The binder, a 91-residue minibinder, covered a surface of β-strands and adjoining loops on a CooT family nickel-binding protein from Candidatus Bathyarchaeota. That surface was largely nonpolar, made up of aliphatic and aromatic side chains with a few polar and acidic groups among them. All structures and effects described here came from computation, and none was measured in an experiment.

Target sequence: MKVNVMCEFKVVLDGKTVYKDVIYAKADGKNVIVKDVLGATKTFENCQIAEINVSSETLTLTSKSS

Starting binder sequence: SLAAMRGFIKAAIVAAGLKQGVNVKVDFKLLDEILRDIEREAKKNPSPIKDKAVSIFSQIVNAIKNGASEDEKKRLGSQFVDLFEELMAQQ

A model of the two together, with the target as the first chain:
Amino acid sequence: MKVNVMCEFKVVLDGKTVYKDVIYAKADGKNVIVKDVLGATKTFENCQIAEINVSSETLTLTSKSS
Amino acid sequence: SLAAMRGFIKAAIVAAGLKQGVNVKVDFKLLDEILRDIEREAKKNPSPIKDKAVSIFSQIVNAIKNGASEDEKKRLGSQFVDLFEELMAQQ
């Protein structure tokens, strides 16, 4: 059974899909840290979580201007 | 199994959004479905962490539906995220 297909959130940064299979996200200072289904972490520097849409399974990030 | 945990994953993302004060777009029907899914998983494969997480998410659902304060939603979100991290460490 392919488990990751059923539970993955995608990350959209400034309108562009830049990551997938996210199961956790947090803001950490000026950054956003996400964890994927494999336990790997990804840090998006100098951005913020603008929106979480559960129906579309989308985490929308925007770059901080300064 | 990530398929069995899909409800908890959706709940954890809702909770993470509340913890961070982020705009979370989720309708009440979807919240009820997530709660039902994690309740079913906790009953099928019981653990104390799952039971606590279900209880906290039930409170999150009520907080969203009833328009609880931002501080209350952040508190509940933080509690669920902590439980979810512990739960996923066991997988």
């Amino acid at each position: 059974m392919k488990v990751n297909v059923m539970c993955e959130f995608k990350v959209v940064l400034d309108g562009k899909t830049v990551y997938k299979d996210v199961i956790y996200a947090k803001a950490d200072g000026k950054n956003v840290i996400v964890k994927d289904v494999l336990g790997a972490t990804k840090t998006f520097e100098n951005c913020q979580i603008a929106e979480i849409n559960v129906s579309s399974e989308t985490l929308t990030l925007t770059s901080k201007s300064s | 199994s990530l398929a069995a945990m899909r409800g908890f994953i959706k709940a954890a993302i809702v909770a993470a959004g509340l913890k961070q004060g982020v705009n979370v777009k989720v309708d009440f029907k979807l919240l009820d479905e997530i709660l039902r899914d994690i309740e079913r998983e906790a009953k099928k494969n019981p653990s104390p962490i799952k039971d606590k997480a279900v209880s906290i998410f039930s409170q999150i659902v009520n907080a969203i539906k009833n328009g609880a304060s931002e501080d209350e939603k952040k508190r509940l979100g933080s509690q669920f995220v902590d439980l979810f991290e512990e739960l996923m460490a066991q997988q």

In the starting model, the binder's first helix lay across target Cys7, Phe9, Ile23, Ala27 and Ile52. The following loop, binder residues 22 to 26, ran beside a target strand and made backbone hydrogen bonds with target Ile52 and Val54. The second helix reached target Val54 and Ser55, and the fourth met target Tyr24. Each variant was made from, and compared with, the best design up to that point, called the incumbent.

## Variant 1: position 2

Changing binder leucine 2 to arginine left the modelled interaction about the same. The leucine, in the N-terminal loop, had rested against target Val37, whereas the arginine only grazed target Met6 and Val37. That small nonpolar contact apparently counted for little, and the starting design remained the incumbent.

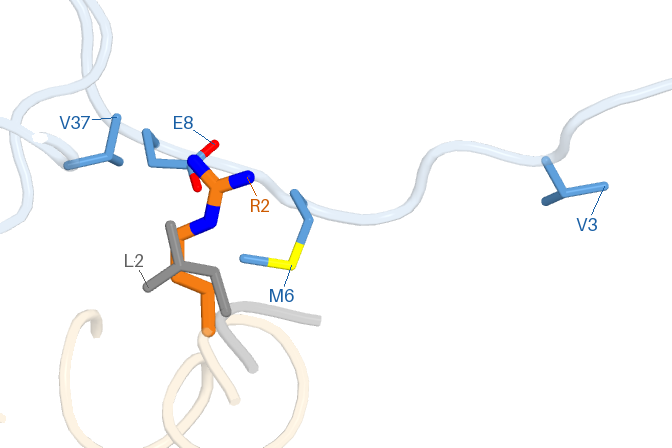
Binder leucine 2 to arginine, with the old side chain in gray, the new one in orange, and target Val3, Met6, Glu8 and Val37 in blue. Throughout, dashed lines are the polar contacts of just the one model drawn; a bond that most other predictions lack is treated as absent in the text.

## Variant 2: position 85

The replacement of glutamate 85 by aspartate, in the binder's fourth helix, made no appreciable difference to the modelled interaction. The glutamate had lain against target Tyr24 and formed a hydrogen bond with it. Aspartate, equally charged but a methylene group shorter, hardly reached the tyrosine, which suggested that the hydrogen bond was dispensable. The glutamate was retained.

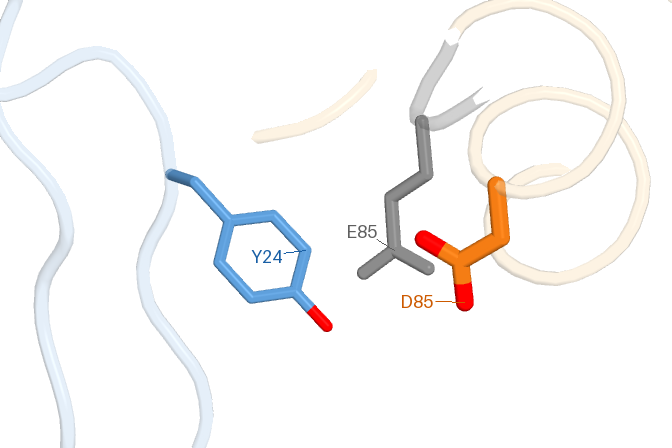
Binder glutamate 85 to aspartate, beside target Tyr24.

## Variant 3: position 25

With binder lysine 25 changed to arginine, the modelled interaction held steady. The lysine had lain along target Glu51 and Asn53, forming a salt bridge with the former. Arginine lost the bridge and the Asn53 contact but still met Glu51 and preserved the backbone hydrogen bonds to target Ile52 and Val54. The salt bridge thus seemed inessential, and the incumbent was unchanged.

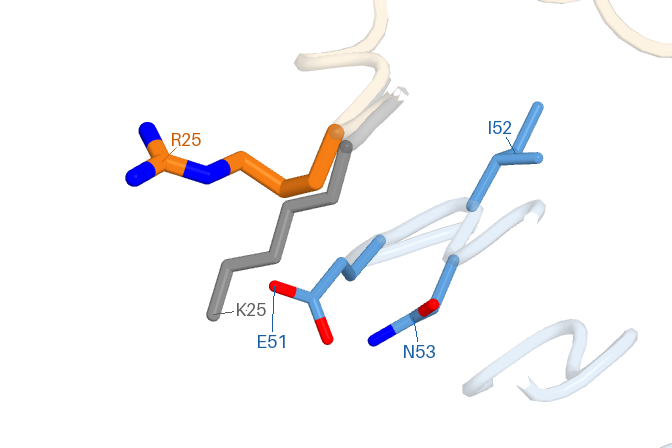
Binder lysine 25 to arginine, with target Glu51, Ile52 and Asn53.

## Variant 4: position 25

Changing lysine 25 to tyrosine weakened the modelled interaction, and the lysine stayed. This variant could not be placed reliably on the target, so its contacts were unknown. Since arginine had been tolerated, this loop position may suit a flexible, positive side chain near target Glu51 better than a rigid, neutral ring.

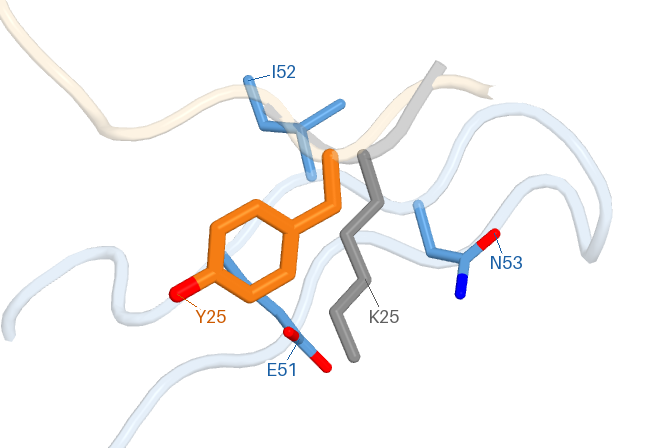
Binder lysine 25 to tyrosine, with target Glu51, Ile52 and Asn53.

## Variant 5: position 1

The modelled interaction was essentially unaffected when binder serine 1 was changed to methionine. Neither residue made a persistent contact with the target, so the longer, nonpolar side chain presumably had nothing to settle against. The replacement was not carried forward.

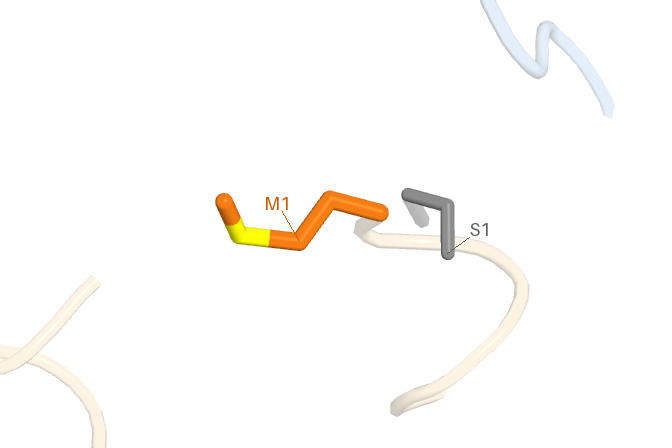
Binder serine 1 to methionine, with no target residue near enough to be drawn.

## Variant 6: positions 3 and 16

Two binder replacements made together, alanine 3 to isoleucine and alanine 16 to threonine, greatly strengthened the modelled interaction. Both before and after, residue 3 in the N-terminal loop only brushed target Met6, and residue 16 in the first helix only brushed target Ala25. Larger, β-branched side chains offer more surface to such nonpolar neighbours, but the contacts did not explain the gain, and neither replacement could be credited alone. Both passed into the new incumbent.

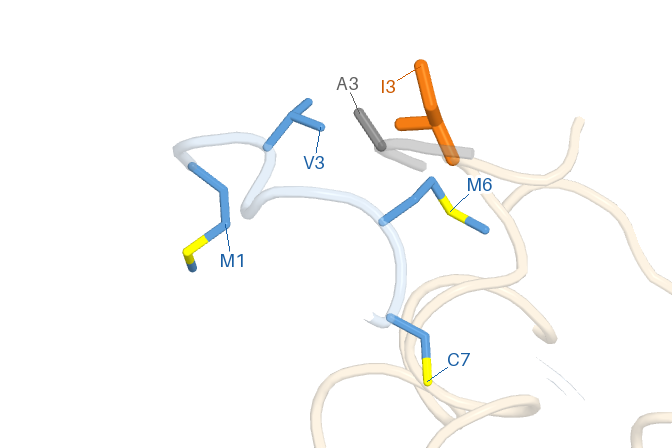
Binder alanine 3 to isoleucine, with target Met1, Val3, Met6 and Cys7.

## Variant 7: position 20

Changing glutamine 20 to leucine, at the end of the binder's first helix, made the modelled interaction much stronger. Both side chains sat against target Ala27, whose methyl group offers an amide no hydrogen-bonding partner, so leucine was probably the better chemical match.

Nearby, binder Val22 settled against target Ile52 and drew away from Glu51. Binder Lys10 lost its salt bridge to target Glu57, and binder Leu30 its contact with target Ser55, but these losses did not cancel the benefit. Leu20 joined Ile3 and Thr16 in the incumbent.

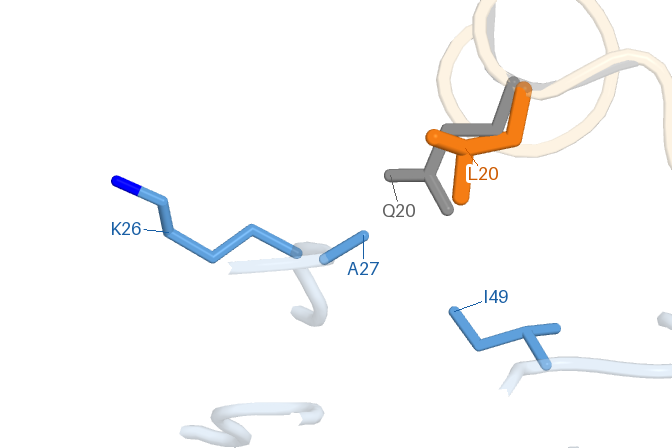
Binder glutamine 20 to leucine, with target Lys26, Ala27 and Ile49.

## Variant 8: positions 6 and 85

Combining binder arginine 6 to leucine with glutamate 85 to leucine gave a much weaker modelled interaction. In the first helix, the arginine had only skimmed target Val5 and Cys7, whereas the leucine pressed against Val5. Leu85 still met target Tyr24 but could not hydrogen-bond to it, and binder Phe84 lost its own contact with that ring. This variant alone could not apportion the cost, and neither replacement was kept.

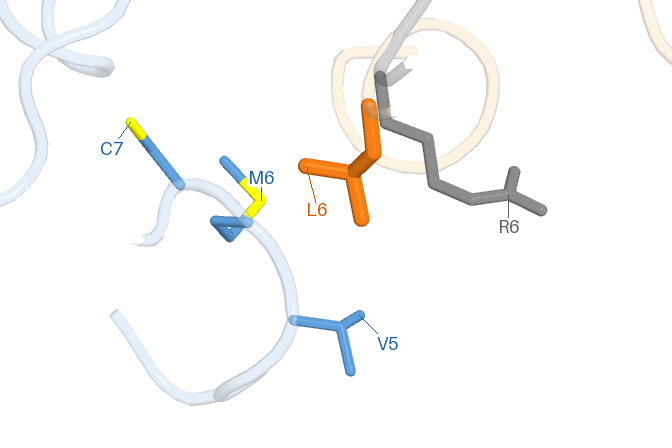
Binder arginine 6 to leucine, with target Val5, Met6 and Cys7.

## Variant 9: position 6

The modelled interaction weakened sharply when binder arginine 6 was changed to phenylalanine. The ring lay against target Val5, Met6 and Cys7, engaging that loop more fully than the arginine had. The contacts therefore did not account for the loss, and they showed that added nonpolar contact need not improve a design. Arg6 was retained.

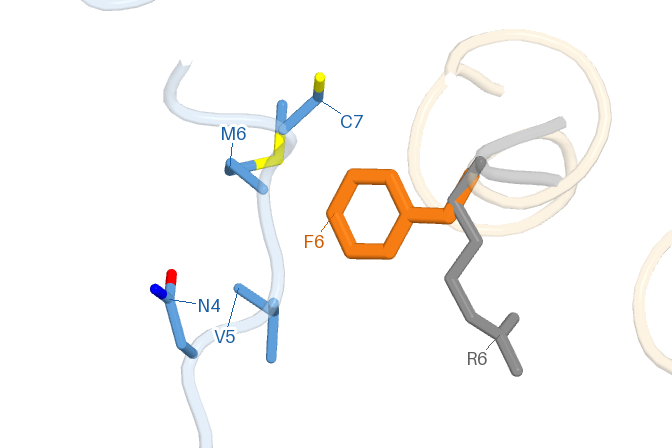
Binder arginine 6 to phenylalanine, with target Asn4, Val5, Met6 and Cys7.

## Variant 10: position 6

Made on its own, the change of arginine 6 to leucine weakened the modelled interaction and was not adopted. Leucine made closer contact with the target, at Val5 and Met6, but like phenylalanine it removed a long, charged side chain.

The loss was smaller than in variant 8, implying that glutamate 85 to leucine had added to the cost there. Because aspartate had earlier given up the same hydrogen bond without penalty, an acidic or polar group at binder position 85 may have mattered more than the bond itself.

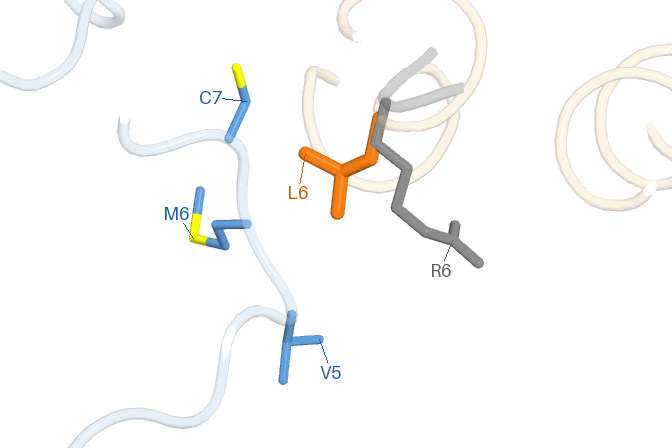
Binder arginine 6 to leucine, beside target Val5, Met6 and Cys7.

## Variant 11: position 3

Shortening binder isoleucine 3 to valine left the modelled interaction much as it was. The isoleucine had made glancing contact with target Lys2, Asn4, Val5 and Met6, while the valine rested on Val5. The two β-branched residues appeared interchangeable here, and Ile3 stayed.

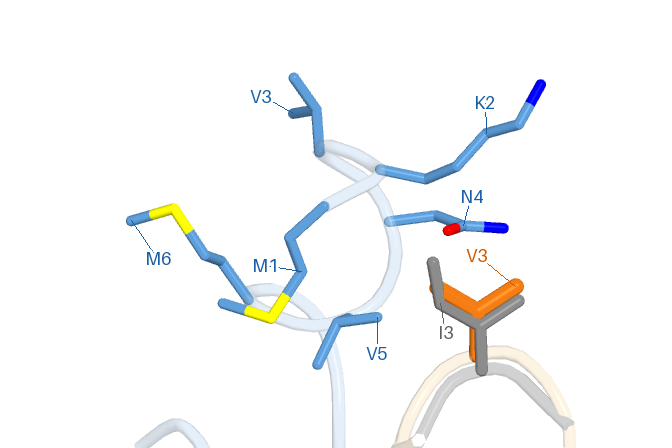
Binder isoleucine 3 to valine, with target residues Met1 through Met6.

## Variant 12: positions 14 and 22

When binder valine 14 to asparagine was paired with valine 22 to lysine, the modelled interaction became far weaker. In the incumbent, Val14 of the first helix lightly touched target Val54, and Val22 of the loop nestled against target Ile49 and Ile52. No dependable arrangement of the complex emerged for the variant. Putting an amide and a charge beside nonpolar side chains was plausibly unfavorable, although their effects could not be separated. Both valines were kept.

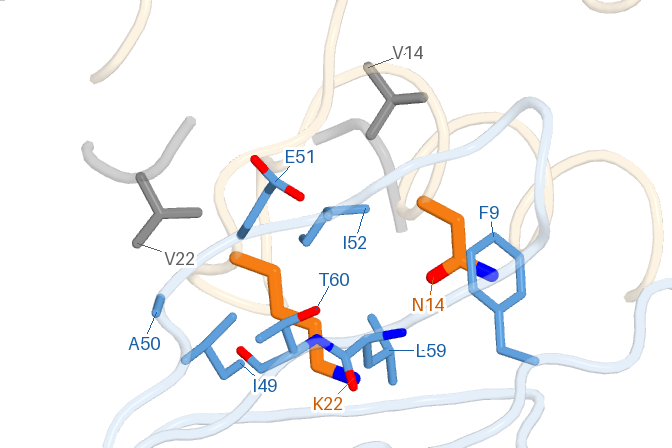
Binder valine 22 to lysine and valine 14 to asparagine, laid onto the incumbent's pose, with target residues including Phe9, Ile49, Glu51 and Ile52.

## Variant 13: position 24

Changing binder valine 24 to leucine neither strengthened nor weakened the modelled interaction appreciably. The valine, in the loop beside the target strand, had been at the edge of contact with target Ile52 and Val54, and the longer leucine came to rest on Ile52. There was evidently room for a slightly larger aliphatic group but no clear benefit, so the incumbent stood.

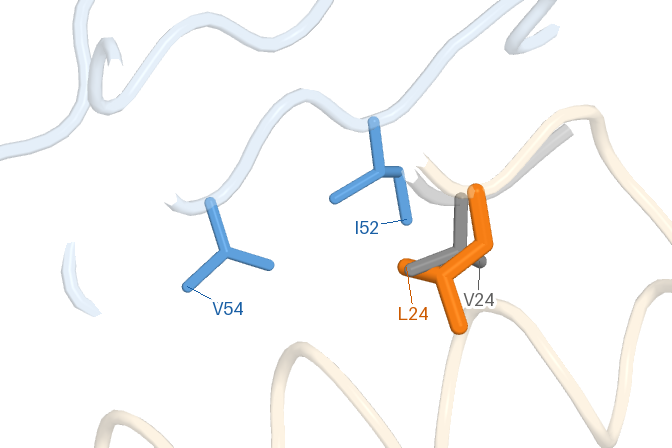
Binder valine 24 to leucine, with target Ile52 and Val54.

## Variant 14: position 6

A weaker modelled interaction followed the change of binder arginine 6 to tyrosine. The tyrosine lay against target Val5 and hydrogen-bonded to its backbone, where the arginine had made only light contact. Leucine, phenylalanine and tyrosine had thus all gained contact yet fared worse. The arginine, which was retained, may have contributed through its charge or flexibility, though the contacts did not establish this.

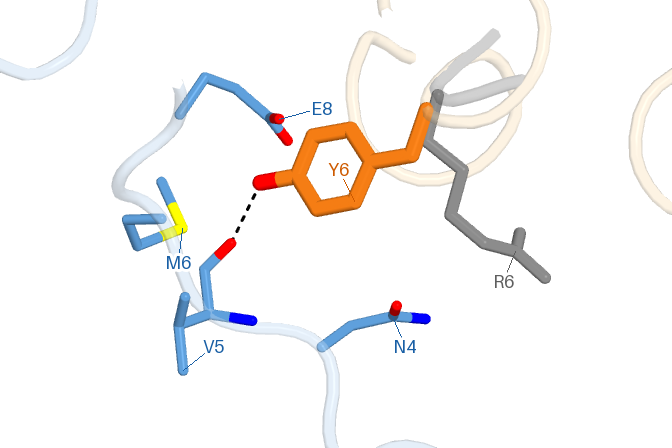
Binder arginine 6 to tyrosine, with target Asn4, Val5, Met6 and Glu8.

## Variant 15: position 34

Changing isoleucine 34 to lysine, in the binder's second helix, greatly weakened the modelled interaction. Either residue only grazed target Val54. Elsewhere, binder Lys10 gained a hydrogen bond to the backbone of target Cys7, and binder Ile13 and Val14 gained contact with target Ile23 and Val54, respectively. These changes did not explain the loss. The isoleucine, which was kept, may have supported the binder's own nonpolar core, where a charge would be poorly tolerated.

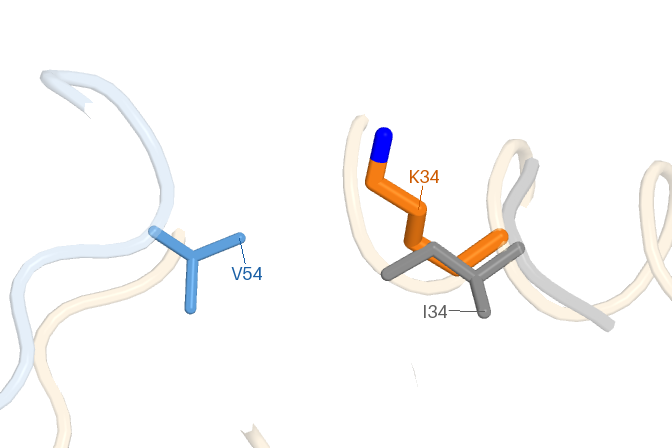
Binder isoleucine 34 to lysine, near target Val54.

## Variant 16: position 24

With binder valine 24 changed to tyrosine, the modelled interaction was much weaker. The valine had lightly touched target Ile52 and Val54, but the variant's placement was too uncertain for contacts to be assigned. Given that leucine had fitted, the bulkier, hydroxyl-bearing ring may have crowded the loop where it paired with the target strand. Val24 remained.

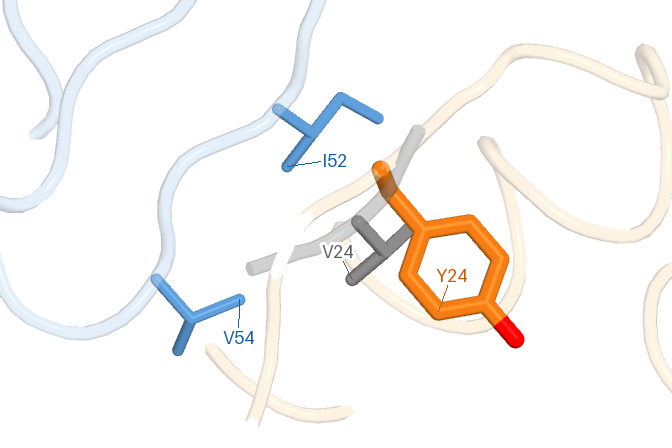
Binder valine 24 to tyrosine, with target Ile52 and Val54.

## Variant 17: position 13

The modelled interaction grew stronger when isoleucine 13 was changed to phenylalanine in the binder's first helix. The isoleucine had contacted target Phe9 and Ile52, and the ring kept both while extending to target Val22, Ile23 and Tyr24. It probably filled this broad hydrophobic patch more completely. Binder Thr16 also came against target Ile52, and binder Leu30 regained target Ser55. This variant became the incumbent.

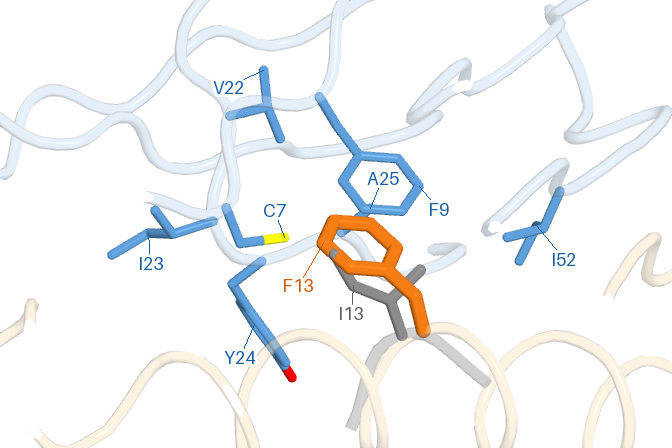
Binder isoleucine 13 to phenylalanine, with target residues including Phe9, Val22, Ile23, Tyr24 and Ile52.

## Variant 18: position 14

Enlarging binder valine 14 to isoleucine produced no clear change in the modelled interaction. The isoleucine firmed up what had been a marginal contact with target Val54, but binder Val22 lost its contact with target Ile52. The two effects may have offset each other, and the replacement was not carried forward.

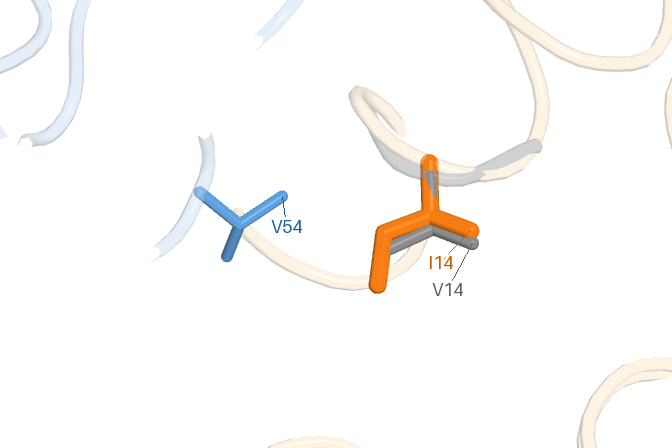
Binder valine 14 to isoleucine, beside target Val54.

## The resulting design and the target's preferences

The best design was variant 17, whose modelled interaction was far stronger than that of the starting binder and whose interface was predicted with confidence. It carried alanine 3 to isoleucine, isoleucine 13 to phenylalanine, alanine 16 to threonine and glutamine 20 to leucine.

Final binder sequence: SLIAMRGFIKAAFVATGLKLGVNVKVDFKLLDEILRDIEREAKKNPSPIKDKAVSIFSQIVNAIKNGASEDEKKRLGSQFVDLFEELMAQQ

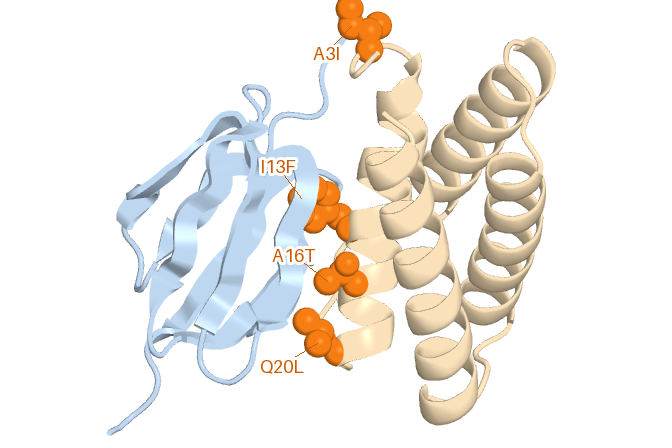
The whole final complex, with the target in pale blue, the binder in pale orange and the side chains that differ from the start as orange spheres.

The predictions favored a first helix with a largely hydrophobic face: phenylalanine at binder position 13 for the patch around target Phe9, Ile23 and Ile52, and leucine at 20 for target Ala27 and Ile49. Binder Ile3 and Thr16 were favored as a pair, with valine serving about as well at 3. In the adjoining loop, binder Asn23 and Lys25 supplied backbone hydrogen bonds to the target, and binder Val22 and Val26 covered target Ile49, Ile52 and Val54. Binder Phe84, Glu85 and Met88 gathered around target Tyr24.

The predictions also favored keeping arginine at binder position 6, a modest aliphatic residue at 24, lysine or arginine at 25, isoleucine at 34 and probably an acidic residue at 85. They disfavored leucine or the tested aromatic residues at 6, tyrosine at 24 or 25, lysine at 34, and the combination of asparagine at 14 with lysine at 22. Added hydrophobic surface was predicted to help where the first helix faced the target's nonpolar strands, but closer contact alone was a poor guide to improvement.